A nanobody against an RNA-binding S4 domain

The surface this nanobody covers is a short helix bearing tryptophan, methionine and lysine, flanked by loops and a proline-rich tail. It belongs to an RNA-binding S4 domain-containing protein from the Terrabacteria group. All structures and outcomes here are model predictions, so experiments might show different effects on binding.

Target sequence: MGTETATIRLDQFLKWMGAAQTGGEAKLYIQDGQVEVSGMVETRRGRQLREGDRVNFAGQVFLVPPLPH

Starting nanobody: QVQLQESGGGLVQAGGSLRLSCAASGRISSNYIMGWFRQAPGKEREFVAAIFWSDGYTNYADSVKGRFTISRDNAKNTVYLQMNSLKPEDTAVYYCAALSLTRVGPSEEYWGQGTQVTVSS

Predicted structure:
Amino acid sequence: MGTETATIRLDQFLKWMGAAQTGGEAKLYIQDGQVEVSGMVETRRGRQLREGDRVNFAGQVFLVPPLPH
Amino acid sequence: QVQLQESGGGLVQAGGSLRLSCAASGRISSNYIMGWFRQAPGKEREFVAAIFWSDGYTNYADSVKGRFTISRDNAKNTVYLQMNSLKPEDTAVYYCAALSLTRVGPSEEYWGQGTQVTVSS
Repeated sequence: MGTETATIRLDQFLKWMGAAQTGGEAKLYIQDGQVEVSGMVETRRGRQLREGDRVNFAGQVFLVPPLPH
Repeated sequence: QVQLQESGGGLVQAGGSLRLSCAASGRISSNYIMGWFRQAPGKEREFVAAIFWSDGYTNYADSVKGRFTISRDNAKNTVYLQMNSLKPEDTAVYYCAALSLTRVGPSEEYWGQGTQVTVSS
């Protein structure tokens, strides 16, 4: 059994990938239903993302990169 | 626990350049993302740039792409922000930040004290 990789919160991901400029902006986009995770609208700002998850926002797809383990 | 200290801020003419440094005390490992944020008076703190410590992958805010470059020196535990073609709207307190990713529990953000950058016309 290998060690699982880390996760990152959806709001942090949008902020630290440059898709949203502020945490407040990220919160609004998520809670307004403007963000999809792996094909499903996600309204929880604290959704944990793992390597390989796909985040769709503003016509762009952001692939969650390898995270440390 | 990571402590972050920014330096290199100051007053600069529009069109000029400035390099910010962020020294980390404490252990920085592959589970960190390092970055720069900024806050102008009356505004929320906003993202500027980030670098993944593990592989050096970088992201930038649209407003600074092509003008700012984030980089790192692993041996010195230091992150840099090279700011070129500065504009008055870049005036802000610039904060160094670190996001510590974990396998269990919430990731933690650590913040420096901030360094003032003022760009005069």

Numbering runs sequentially along each chain and follows no antibody scheme. Every swap is made in the nanobody and compared with the parent sequence, the best design up to that point.

1. What happens when CDR3 trades an arginine for a large aromatic residue, R103W? The design ties with the parent sequence in silico. Arginine rests against the target's H69, while tryptophan also lies along E4 and T5 and hydrogen-bonds to the backbone of P68 and H69. These added contacts bring no evident gain, and arginine stays.

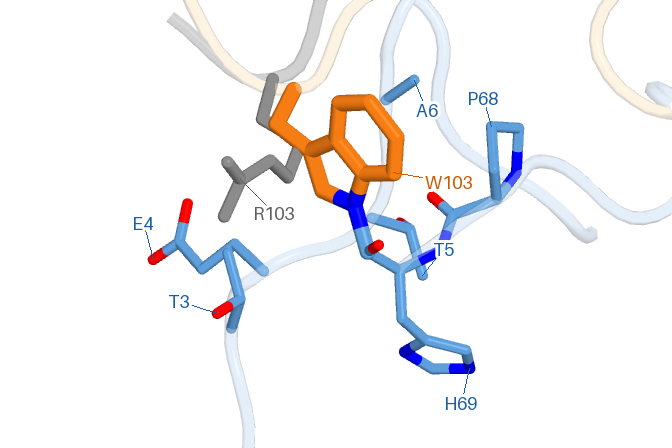
R103W is shown near target E4, T5, P68 and H69, with the old side chain gray, the new one orange and the target's residues blue. Dashes in these pictures mark polar contacts in a single prediction; the description keeps to bonds found in a majority of the models.

2. And a small polar residue at the same place, R103S? Again the computed result is level. Serine gives up target H69 and hydrogen-bonds to E4. This position lies between the target's two chain ends, whose likely flexibility may explain the tolerance. The swap is not kept.

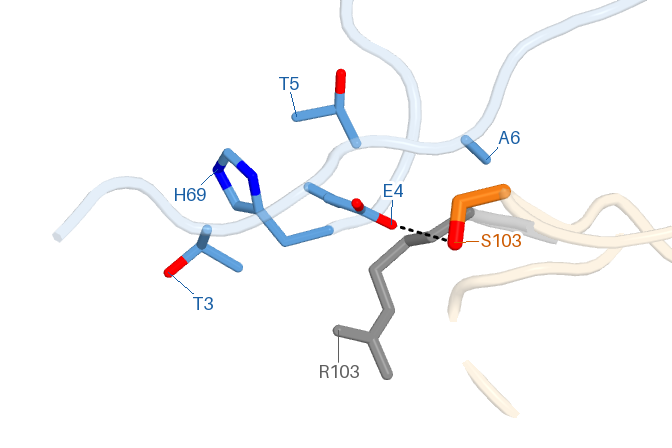
R103S is shown with target E4, T5 and H69.

3. How does S107I, further along CDR3, fare? It underperforms in silico and is dropped. Serine hydrogen-bonds to the backbone of target T7, whereas isoleucine has no hydroxyl and leans on R9. A greasy side chain seems a poor exchange at this polar spot.

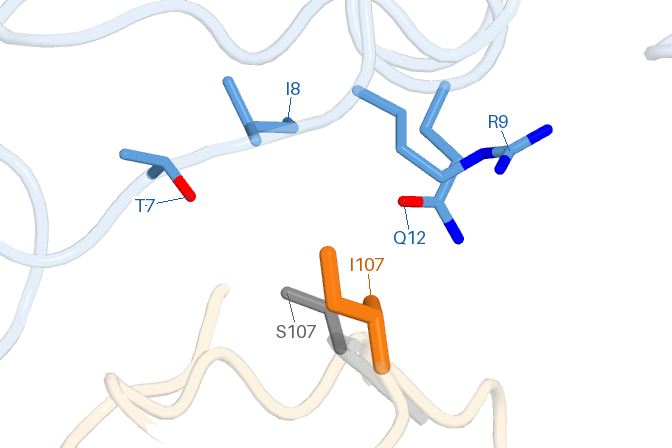
S107I is shown with target T7, R9 and Q12.

4. What does moving a side-chain branch do, as in the CDR3 swap L99I? In silico, the isomer underperforms. Both residues touch target I8, Q12 and W16, and the variant even adds contacts elsewhere, with P68 and the G24 backbone. The contacts do not explain the loss, though branching nearer the backbone may fit less comfortably. Leucine remains.

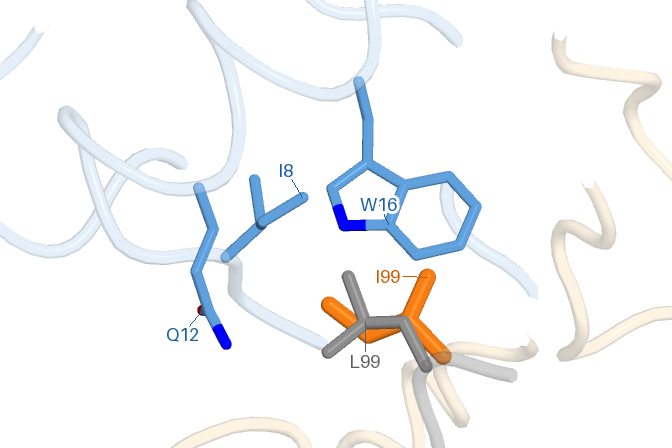
L99I is shown with target I8, Q12 and W16.

5. What comes of removing a charge from CDR2 with D55S? This design outperforms the parent sequence in silico and takes its place. Aspartate has no stable partner on the target, and serine only grazes P66. Elsewhere, the binder's E109 settles against target W16, while its F47 loses a backbone hydrogen bond with Q21. These shifts offer no clear cause, but a neutral residue may be easier to accommodate beside the nonpolar proline.

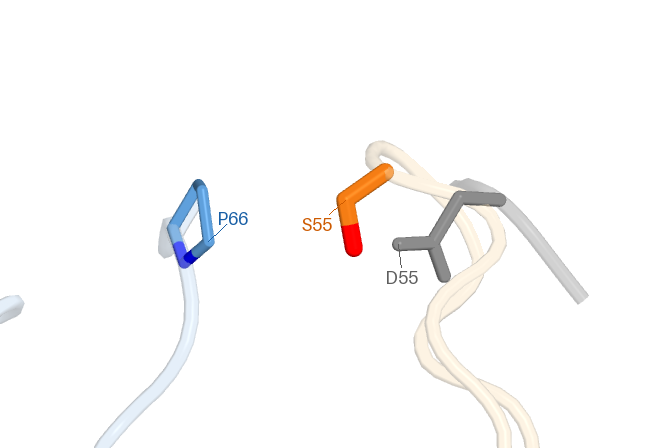
D55S is shown with target P66.

6. Suppose CDR2 gains a ring through A50F? The variant underperforms by a wide margin in silico. Alanine lightly touches target W16, and phenylalanine presses on both W16 and M17. Meanwhile, the binder's F37 loses K15, its F52 loses M17, and CDR1 shifts its contacts along the tail. The ring probably crowds the helix out of position, so alanine stays.

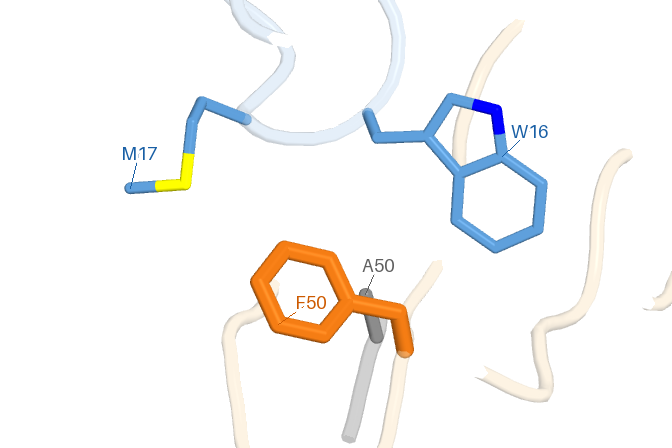
A50F is shown with target W16 and M17.

7. What about A97Y, at the base of CDR3? It heavily underperforms in silico and is discarded. Alanine sits against target W16, but with tyrosine the complex has no reliably predicted arrangement, so its contacts cannot be read. A plausible inference is that tyrosine takes up space W16 needs.

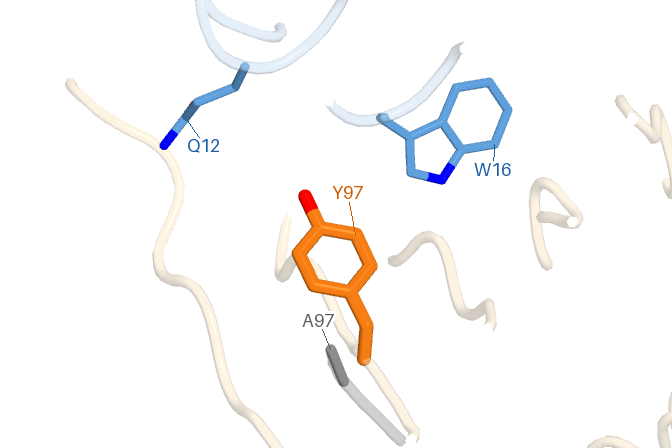
A97Y is shown with target Q12 and W16.

8. How does L99I behave now that the parent sequence carries D55S? Once more it underperforms in silico and is set aside. Isoleucine keeps target Q12 and W16 but this time loses I8, and the binder's E109 no longer lies against W16. Since the earlier loss came with I8 still in contact, side-chain shape is the likelier common explanation.

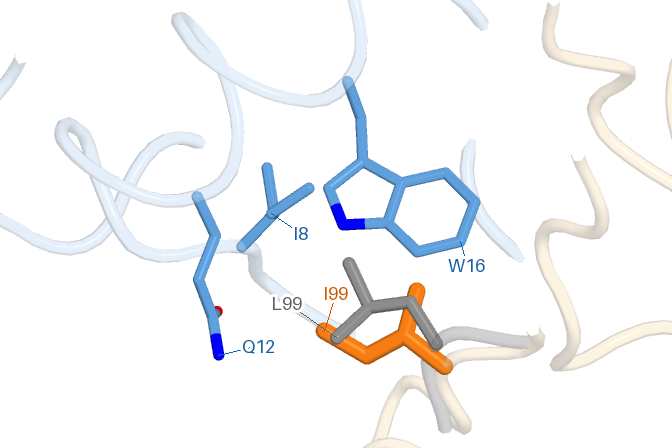
L99I is shown in the D55S background with target I8, Q12 and W16.

9. What if CDR3 keeps a positive charge in a different form, R103K? The computed outcome is essentially unchanged. In this parent sequence, arginine hydrogen-bonds to the backbone of target E4 and H69. Lysine keeps the H69 bond and lies along E4 and T5. Arginine is retained, though the position appears indifferent to very different side chains.

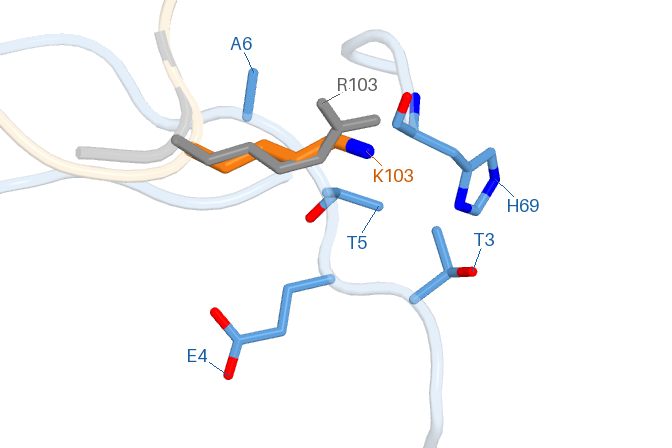
R103K is shown with target E4, T5 and H69.

10. What is the effect of replacing a hydroxyl with a methyl next door, T102V? The two designs perform alike in silico. Threonine brushes target A6 and T7, while valine makes a backbone-to-backbone hydrogen bond with T7. Such a bond needs no hydroxyl, which may be why a similarly shaped residue serves. Threonine stays.

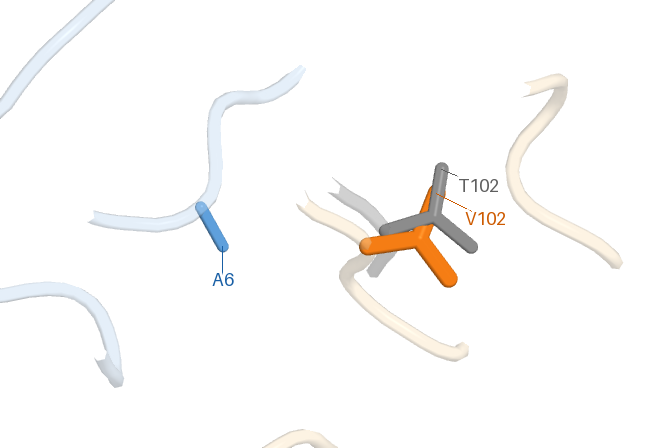
T102V is shown with target A6.

11. How does a charge at position 99, L99R, compare? Arginine underperforms in silico and is not adopted. It touches target Q12 and W16 and hydrogen-bonds to Q12, but loses I8 and brings its positive charge near R9. Repulsion may add to the cost. Together with the isoleucine trials, this suggests a site suited to leucine's shape as well as its nonpolar character.

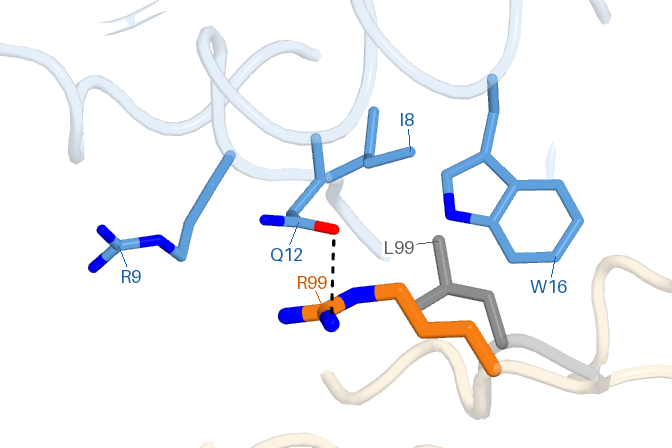
L99R is shown with target I8, R9, Q12 and W16.

12. What does an extra methyl in CDR1, S30T, do? It makes no appreciable difference in silico. Serine and threonine both skim target P68, so the methyl seems to find nothing to fill. The parent sequence stands.

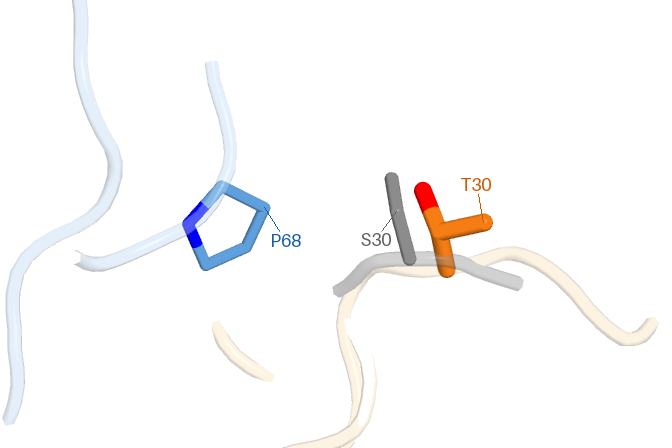
S30T is shown with target P68.

13. And exchanging one hydrophobic CDR1 residue for another, I33M? In silico, methionine underperforms severely. Both side chains meet target W16, but the binder's F47 loses M17, F52 loses L67, and E109 stops resting on W16. New hydrogen bonds to Q21 and T7 do not compensate. The longer, more flexible chain may disturb the fit around W16, and isoleucine is kept.

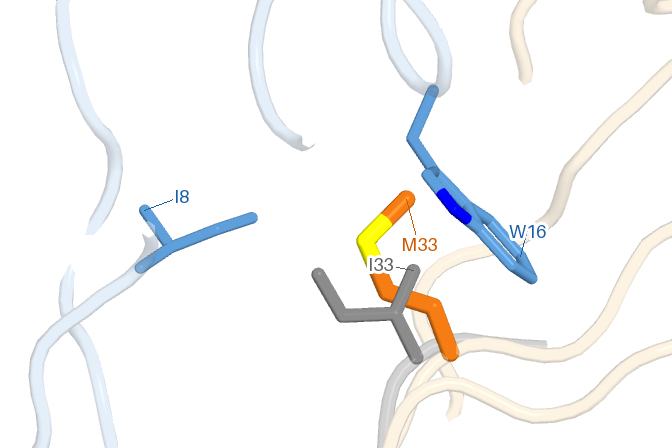
I33M is shown with target I8 and W16.

14. What follows from an aromatic residue in CDR2, S54Y? The design outperforms in silico and becomes the parent sequence, carrying D55S with it. Serine only just reaches target P68, whereas tyrosine spreads across P66, L67 and P68. Aromatic rings stack well on prolines, and covering this nonpolar stretch plausibly outweighs the contact that the binder's N31 loses with P68.

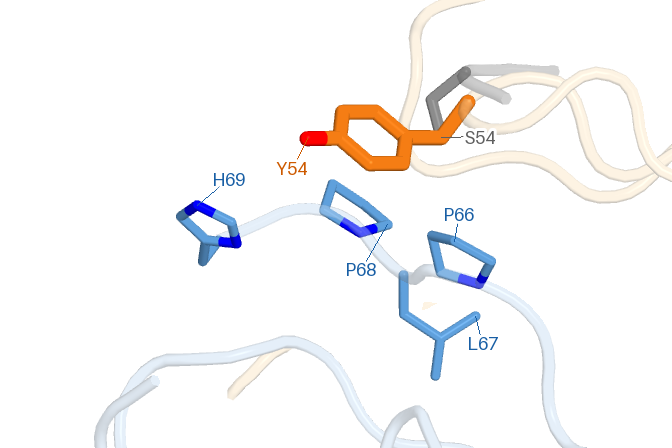
S54Y is shown with target P66, L67, P68 and H69.

15. What happens when a CDR1 glycine acquires a side chain, G35H? The result is a design that greatly underperforms in silico. Glycine makes faint contact with target W16, and histidine leaves no dependable model of the complex. As with the alanines at 50 and 97, smallness probably leaves room for the tryptophan. Glycine remains.

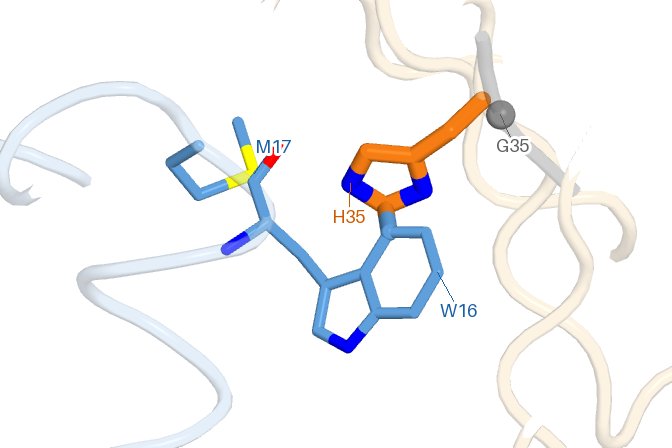
G35H is shown with target W16 and M17.

16. How is a negative charge in CDR1, S30D, received? It runs even with the parent sequence in silico and is not carried forward. Serine now rests on target P68, and aspartate does the same. With threonine also neutral, this looks like a rim position that accepts various small polar residues.

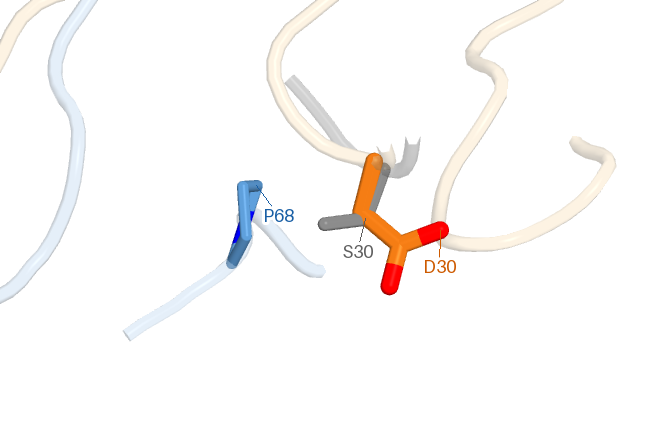
S30D is shown with target P68.

17. What does an aliphatic residue do in place of a CDR2 ring, F52L? Leucine underperforms sharply in silico and is rejected. Phenylalanine spans target M17, P65 and L67, while leucine reaches only P65. The binder's Y54 and S55 also lose P66. A broad side chain appears necessary to bridge helix and tail and to support the neighbouring loop.

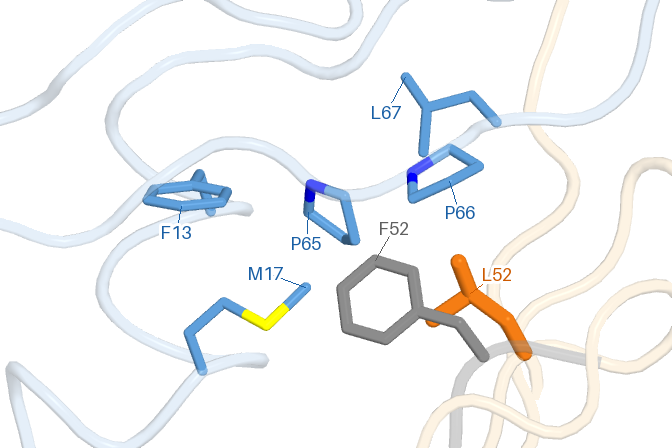
F52L is shown with target M17, P65, P66 and L67.

18. And a larger ring there, F52W? Tryptophan outperforms phenylalanine in silico, and the swap is kept. It holds target M17, P65 and L67 and extends to I8 and F13. The binder's L101 also gains L67 and P68, and its N59 moves a hydrogen bond from the backbone of M17 to that of W16. The order of leucine, phenylalanine and tryptophan suggests a hydrophobic hollow that rewards fuller filling.

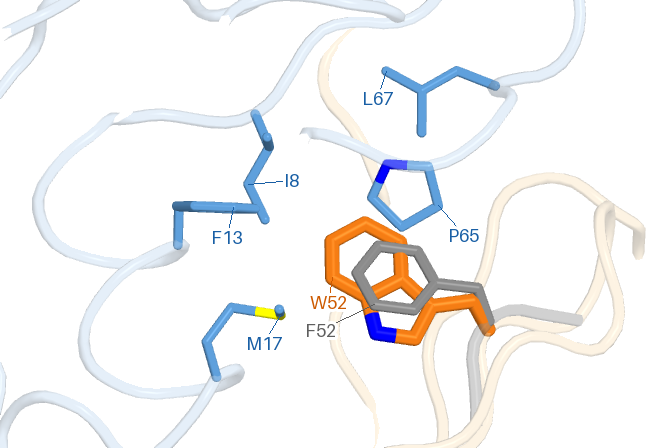
F52W is shown with target I8, F13, M17, P65 and L67.

The best design overall combines D55S, S54Y and F52W, all in CDR2. It far outperforms the starting nanobody in silico, and its interface is predicted with confidence.

Final nanobody: QVQLQESGGGLVQAGGSLRLSCAASGRISSNYIMGWFRQAPGKEREFVAAIWWYSGYTNYADSVKGRFTISRDNAKNTVYLQMNSLKPEDTAVYYCAALSLTRVGPSEEYWGQGTQVTVSS

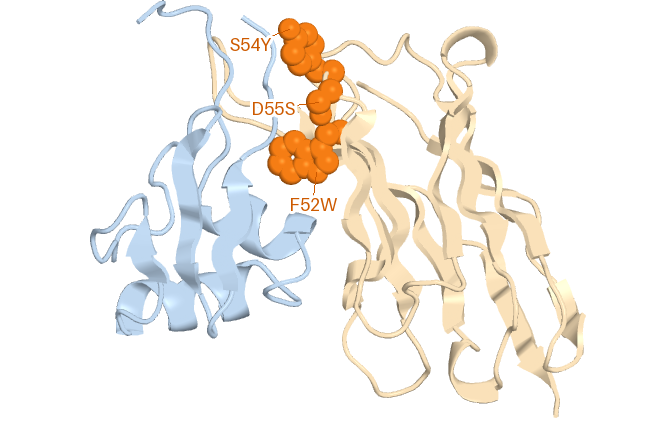
The whole final complex is shown with the target pale blue, the binder pale orange and the side chains that differ from the start as orange spheres.

What, then, does this target want from a binder? The predictions favor a close-fitting cradle for target W16: small residues at binder positions 35, 50 and 97, with isoleucine at 33 and leucine at 99. The binder's F37, F47, N59 and E109 complete the modelled grip on the helix, with E109 forming a salt bridge to K15, though these positions are not varied here.

Toward the tail, the predictions favor tryptophan at binder position 52 to fill the space between target I8, F13, M17, P65 and L67, tyrosine at 54 to cover P66 through P68, and serine over aspartate at 55. Serine is also preferred to isoleucine at 107, while 30, 102 and 103 tolerate the swaps tried. They disfavor added bulk or altered shape around W16, a positive charge at 99 near target R9, and shrinking position 52 to leucine.